User: The target is a response regulator transcription factor from Mannheimia haemolytica, possibly just one domain of it.

Target sequence: MDFLQKPASFEQLKQAIAQAEKVSEKAVKIREISQNYAKLTEKERNLVPLIMQGFTNKQIADKLAISVRTVEVHRANVMEKMQAESLAGLVQMIGELQY

Starting minibinder: SREEEFERRLRILRESKEREAERELPGDPELIEAFKKIADILAKAAKQVLKDSPVDVDELVKIVKRRLKREIRPLKEAANN

The predicted pose of the binder on its target:
């Protein structure tokens, strides 16, 4: 007997397979983001919480007692290493890590 | 019973595949846990198919086994990067 005859539970199996693929894709993505995050220097990582809170470069410079230019350099490095194309993309990536 | 046989074979299959994942994905606990979640999801759905149809236990075990083999592949590829 070909078990592919379609009881209602066959659709549940198809949905389970699709769910399994999403679990796999998410785990691979989170691992990639985590590897990129590990490439940040300590100074670069110190910016991440402030970026997540939405502070401007001037506010970050004041909070860290460094120049705005230094914040700009660290921020550019964070974007590059995290492979983020936008601030929103970076915020989403960091949110998935739950650092 | 048919259901008892399926439960036993599925437990053996899951234990074997989850141990394989632990061996092949060392240092990646998130990938190992993803595989275990996948195995649990597939096992629950397969038990429902067995309950709702006259499917042969051996054939259903083969389908779950084949699917688990397919699901570990992208995790292994990610772990090797």

All structures and changes in binding here are computed predictions, unconfirmed by measurement.

With this minibinder as the reference, does its D28E substitution reduce binding to the target?

Reply: Yes, predicted binding falls sharply. The binder's D28 sits in a loop, lying against the target's R31 and forming a salt bridge with it. Glutamate keeps the charge but is one carbon longer, and the variant has no reliable binding pose. Charge alone is evidently not enough, and the extra length may suit this loop poorly.

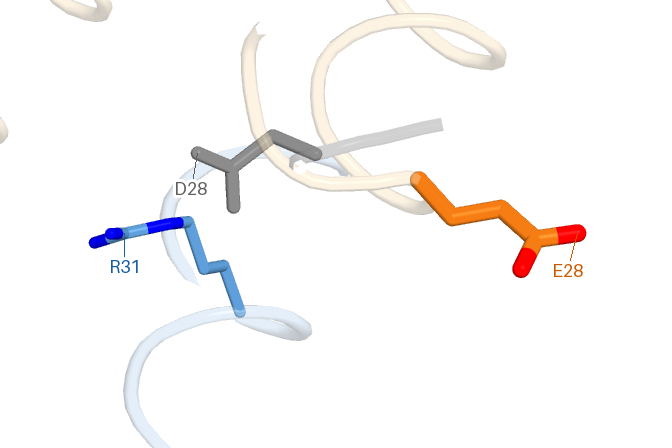
D28E laid onto the reference's pose near the target's R31, with the old side chain gray, the new one orange and target residues blue. Here and below, any dashes link polar atoms that lie close in one sampled model; the text goes by what most predictions agree on, which may be fewer bonds.

User: Classify the E30I variant, in the binder's second helix, as affinity-enhancing, affinity-reducing or neutral.

Reply: Strongly affinity-reducing, by prediction. The binder's E30 only grazes the target's A27 and I30. Isoleucine might seem a good match for those nonpolar neighbors, but the variant cannot be placed on the target with confidence. The faint original contacts don't explain so large a loss.

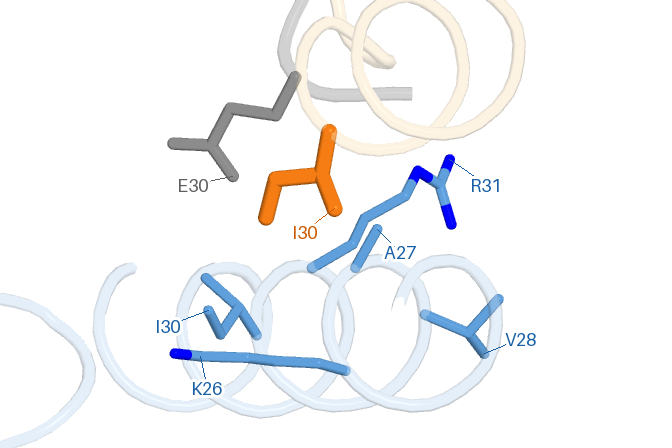
E30I laid onto the reference's pose, with the target's K26, A27, V28, I30 and R31.

User: I'm curious whether R67W, in the third helix, leaves the target bound more firmly than the reference does.

Reply: No, less firmly in the model. The binder's R67 does two jobs, resting against the target's I17 while pairing with the charge of E21. Tryptophan is bulky and cannot make that salt bridge, which may be why no dependable pose emerges. The starting design remains the reference.

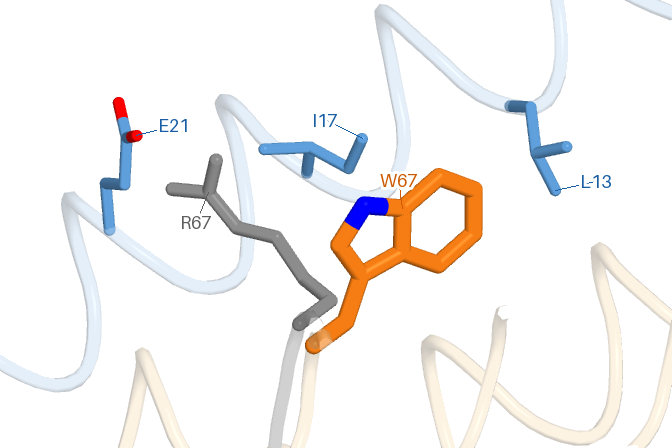
R67W beside the target's L13, I17 and E21.

User: Does combining I41Y with A78E reduce binding?

Reply: Yes, a large drop is predicted. The binder's I41, in the second helix, lies against the target's A16 and Q19. A78, in the third, touches the target's V28 and hydrogen-bonds to R31 through its backbone. The variant's pose is uncertain. A ring could crowd the first site and a charge could be unwelcome beside valine, but the two effects cannot be separated.

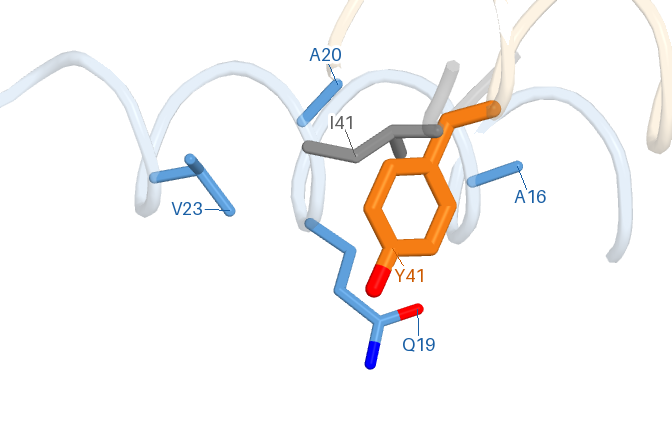
I41Y with the target's A16, Q19, A20 and V23.

User: How would you classify E71N, in the third helix?

Reply: It is predicted to enhance affinity. The binder's E71 sits close to the target's E21, so two negative charges face each other. Asparagine is shorter and neutral, which probably relieves that repulsion. N71 settles against the target's A20, and the binder's L42 now reaches A20 too. This variant becomes the reference.

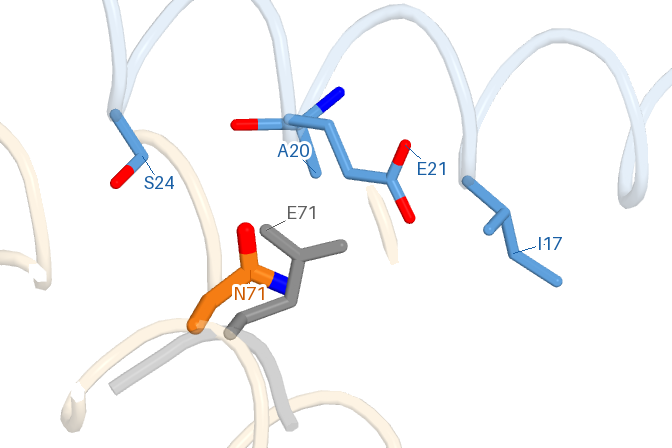
E71N among the target's I17, A20, E21 and S24.

User: Is the target held more firmly with L31G and I41V, both in the second helix?

Reply: No, far less firmly, according to the prediction. The binder's L31 leans on the target's A27 and R31, and I41 on A16 and Q19. Both substitutions remove nonpolar surface, and glycine also tends to loosen a helix. No convincing pose remains, and either change or both could be responsible.

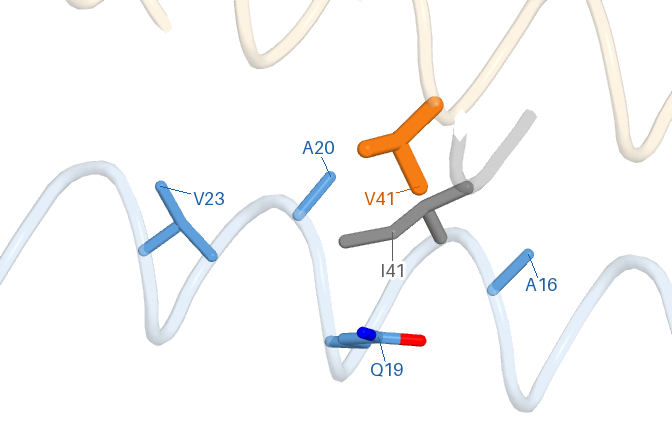
I41V facing the target's A16, Q19, A20 and V23.

User: Does V49Y, farther along that helix, weaken binding?

Reply: Yes, computed binding is much weaker. In the reference, the binder's V49 nestles against the target's S9, F10 and L13. With tyrosine, the model finds no trustworthy arrangement of the complex. A plausible reading is that a spot that accommodates valine has too little room for a large ring.

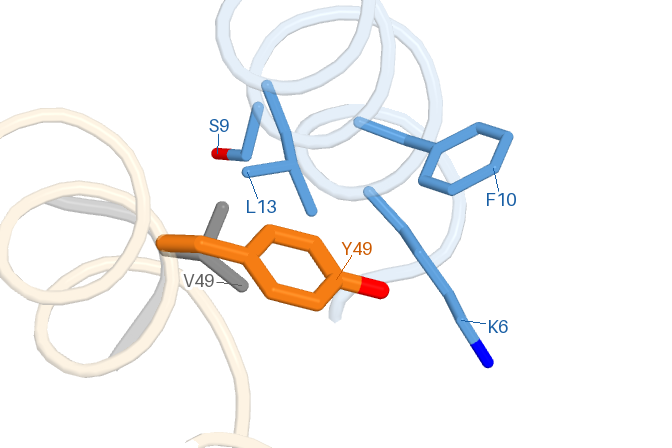
V49Y near the target's K6, S9, F10 and L13.

User: Is D28G together with V49A enhancing, reducing or neutral?

Reply: About neutral, as modelled. The binder's G28 gives up the salt bridge and only brushes the target's R31, while A49 retreats from S9, F10 and L13 to a faint touch on S9. However, R31 finds new partners in the binder: a hydrogen bond to the backbone of G27 and a salt bridge with E30. These may offset the losses. The reference stays the E71N design.

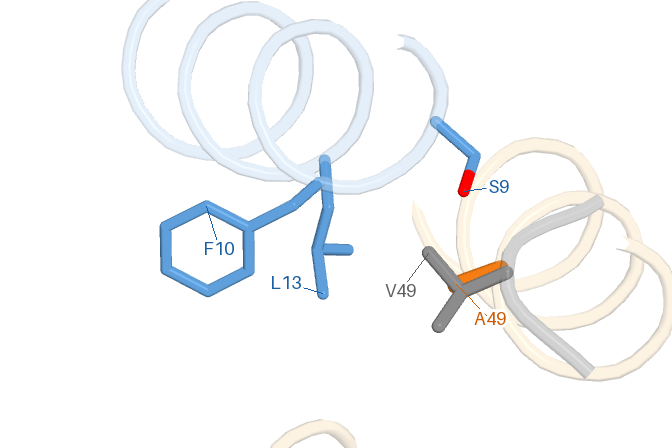
V49A with the target's S9, F10 and L13.

User: I'd like to know whether I41F gives a firmer hold on the target.

Reply: No, the predicted hold is far weaker. The binder's I41 fits against the target's A16 and Q19, whereas the phenylalanine variant has no well-defined pose. Both residues are hydrophobic, so size and shape are the likely problem. This agrees with the variant containing I41Y, and here the ring is the only change.

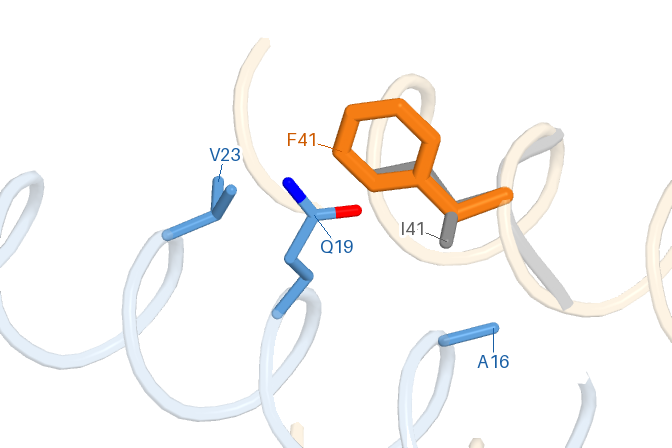
I41F next to the target's A16, Q19 and V23.

User: Does D28P reduce binding?

Reply: Yes, heavily, in the prediction. The binder's P28 still lies against the target's R31, and A78 gains a contact there, but the salt bridge disappears, as does the hydrogen bond from the backbone of the binder's A79 to R31. Unlike in the glycine variant, no polar partner steps in, perhaps because proline stiffens the loop.

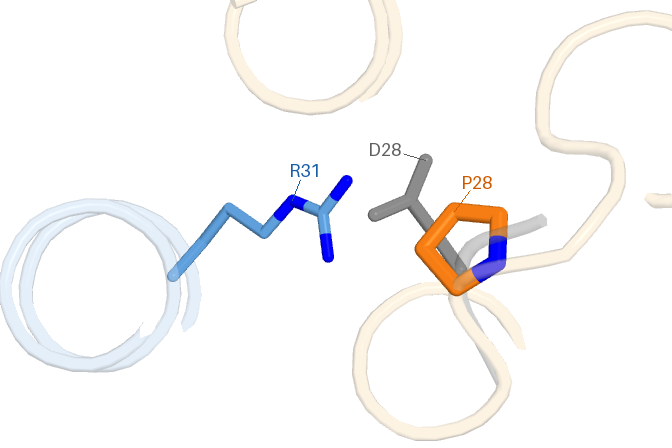
D28P beside the target's R31.

User: Which class does I38V, in the second helix, fall into?

Reply: Affinity-enhancing, as computed. The binder's I38 touches the target's A20, V23 and S24. Valine, one carbon smaller, keeps A20 and V23 but releases S24, which now hydrogen-bonds with the binder's N71. Trimming the side chain may make room for that bond, and the gain comes even though the binder's A79 loses its backbone bond to R31. The new reference carries E71N and I38V.

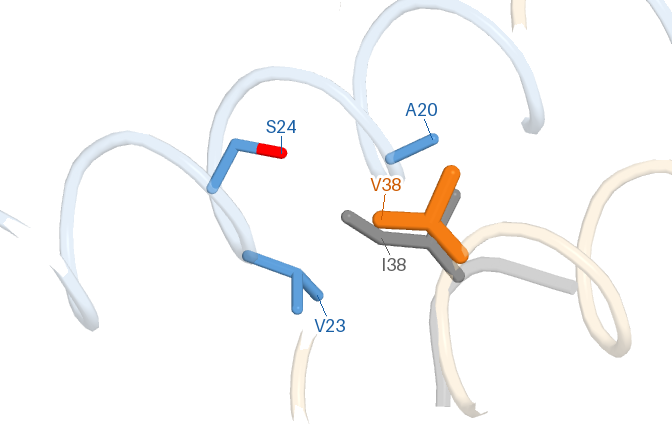
I38V against the target's A20, V23 and S24.

User: Would A34V with L42F, both in the same helix, bind the target more firmly?

Reply: No, binding is expected to be much less firm. The binder's A34 just skims the target's V23 and A27, while L42 sits against I17 and A20. Both substitutions add bulk on the side facing the target, and the pose becomes unreliable. Crowding is a reasonable guess, though it can't be pinned on either position.

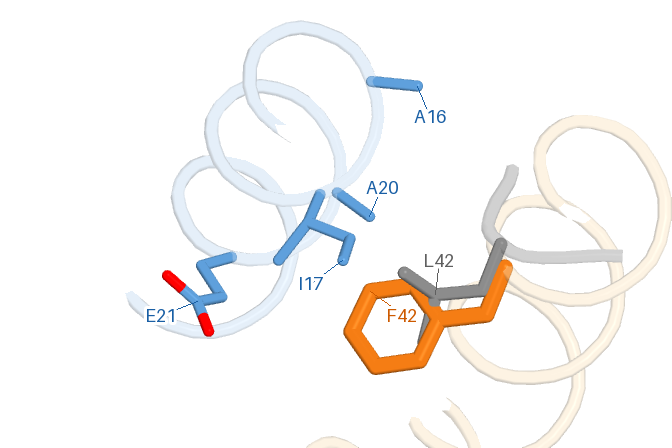
L42F with the target's A16, I17, A20 and E21.

User: Do Q48H and N81S together reduce binding?

Reply: Yes, the model predicts a steep decline. The binder's Q48, in the second helix, has only glancing contact with the target's S9 and Q12, and its terminal N81 makes a backbone hydrogen bond to the target's Q35. The variant has no credible pose, and these peripheral contacts give little clue why.

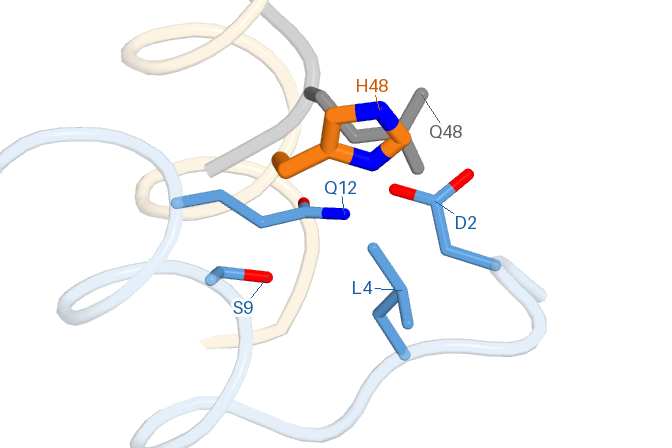
Q48H near the target's D2, L4, S9 and Q12.

User: Classify A79G, at the end of the third helix.

Reply: Affinity-reducing, by prediction. Alanine and glycine alike hardly touch the target's R31, and the binder's N71 even gains some contact with the target's S24, so the contacts don't account for the loss. Glycine may let the end of the helix fray.

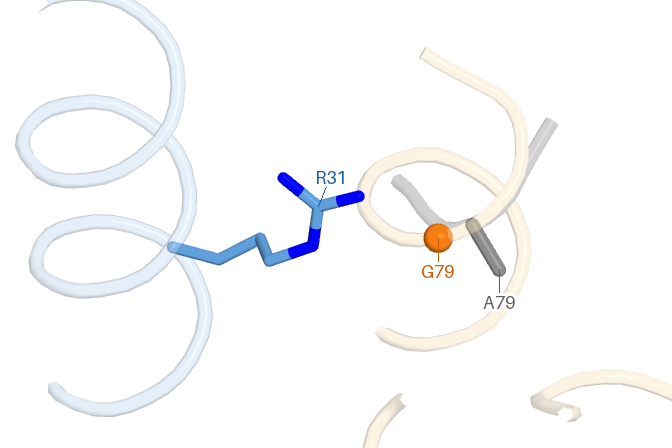
A79G close to the target's R31.

User: I wonder whether K37E plus A78D binds more firmly than the reference.

Reply: No, much less firmly in the calculation. In the second helix, the binder's E37 touches the target's V23 just as K37 does. D78 keeps the backbone bond to the target's R31 and adds a salt bridge, but loses alanine's contact with V28. The binder's L75 also leaves S24 as N71 moves against it. The lost packing may outweigh the new charge pair, though neither substitution is tested alone.

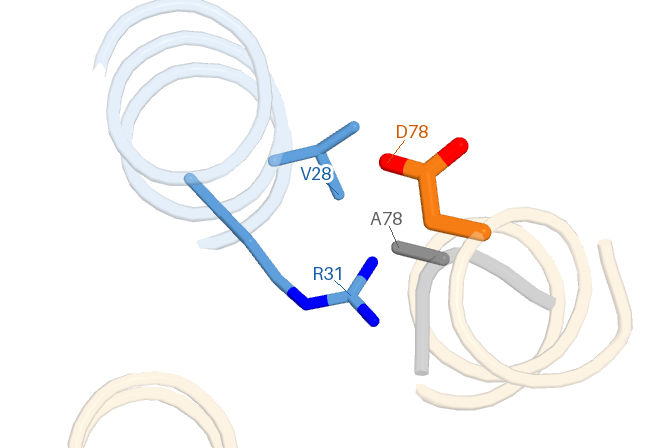
A78D with the target's V28 and R31.

User: Does L42Q combined with V55L lower binding?

Reply: Yes, predicted binding is far lower. The binder's L42 covers the target's I17 and A20, while V55 lies in a loop with no lasting target contact. The variant's placement is uncertain. A polar glutamine on that nonpolar patch is the more obvious suspect, but V55L could also matter by affecting the binder's fold.

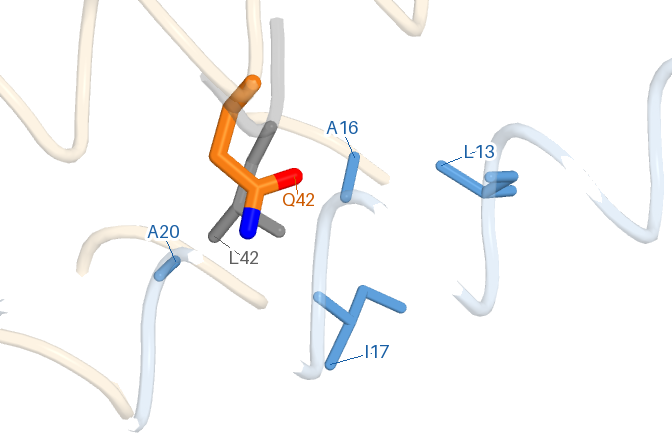
L42Q facing the target's L13, A16, I17 and A20.

User: Is E30I paired with P74F affinity-enhancing, affinity-reducing or neutral?

Reply: Affinity-enhancing, the model predicts. The binder's E30 has no persistent contact in the reference, whereas its I30 lies against the target's A27 and R31. In the third helix, P74 only grazes the target's V28, but F74 spreads across S24, E25 and V28. The binder's L31 also reaches V28, and the backbone bond to R31 shifts from A78 to A79.

The wider nonpolar contact probably helps, and replacing proline may steady the helix. Yet E30I alone fares very poorly in the starting design, so its effect may depend on the other substitutions, and P74F is never tested alone. Both are carried into the new reference.

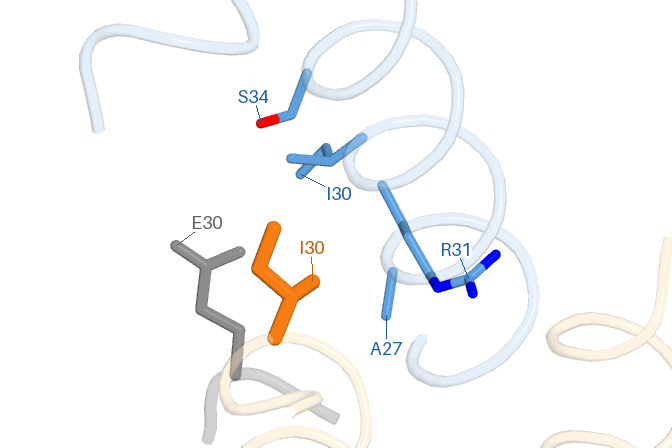
The binder's E30I beside the target's A27, I30, R31 and S34.

User: Do K37L and I41Q leave the target bound more firmly?

Reply: No, less firmly, as predicted. The binder's L37 keeps lysine's contact with the target's V23. Q41, however, trades isoleucine's close fit against A16 and Q19 for light touches on A16, Q19, A20 and V23, while the binder's L42 picks up A16. The looser, more polar fit at 41 may explain the decline, although K37L could contribute.

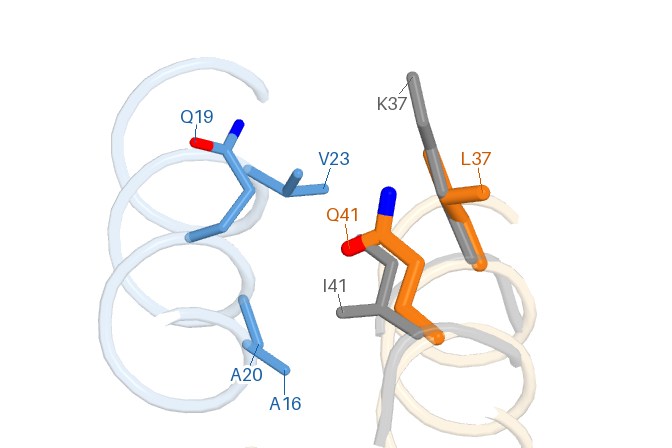
I41Q and K37L with the target's A16, Q19, A20 and V23.

User: Which design comes out best overall?

Reply: The one carrying E30I, I38V, E71N and P74F. Its predicted binding is far better than the starting design's, and its interface is modelled with confidence.

Final sequence: SREEEFERRLRILRESKEREAERELPGDPILIEAFKKVADILAKAAKQVLKDSPVDVDELVKIVKRRLKRNIRFLKEAANN

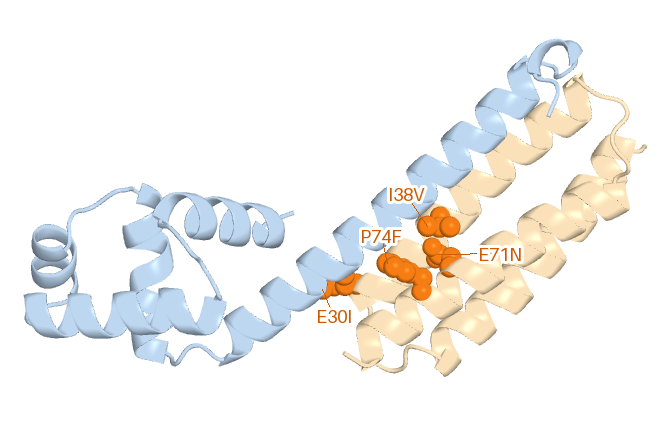
The final complex, with the target pale blue, the binder pale orange and side chains that differ from the start as orange spheres.

User: What does this target want from a binder?

Reply: The predictions favor a closely fitted row of small and medium aliphatic side chains on the binder's second helix: V38 against the target's A20 and V23, I41 against A16 and Q19, L42 against I17 and A20, and A45 and V49 against L13. Every variant with an aromatic ring at 41, 42 or 49, or glutamine at 41 or 42, fares worse, though several carry a second substitution.

Near the target's E21, they favor a positive R67 and a neutral, polar N71 that can hydrogen-bond to S24. A ring is accommodated at the binder's position 74, and F74 joins its I30, L31 and A78 in covering the target's surface from S24 to R31. The target's R31 appears to want polar partners as well, supplied in the best design by D28 and the backbone of A79.

The predictions argue against glutamate or proline at the binder's position 28, tryptophan at 67, a negative charge at 71 and glycine at 79. Acidic residues at 78 are also doubtful, although they appear only in paired substitutions.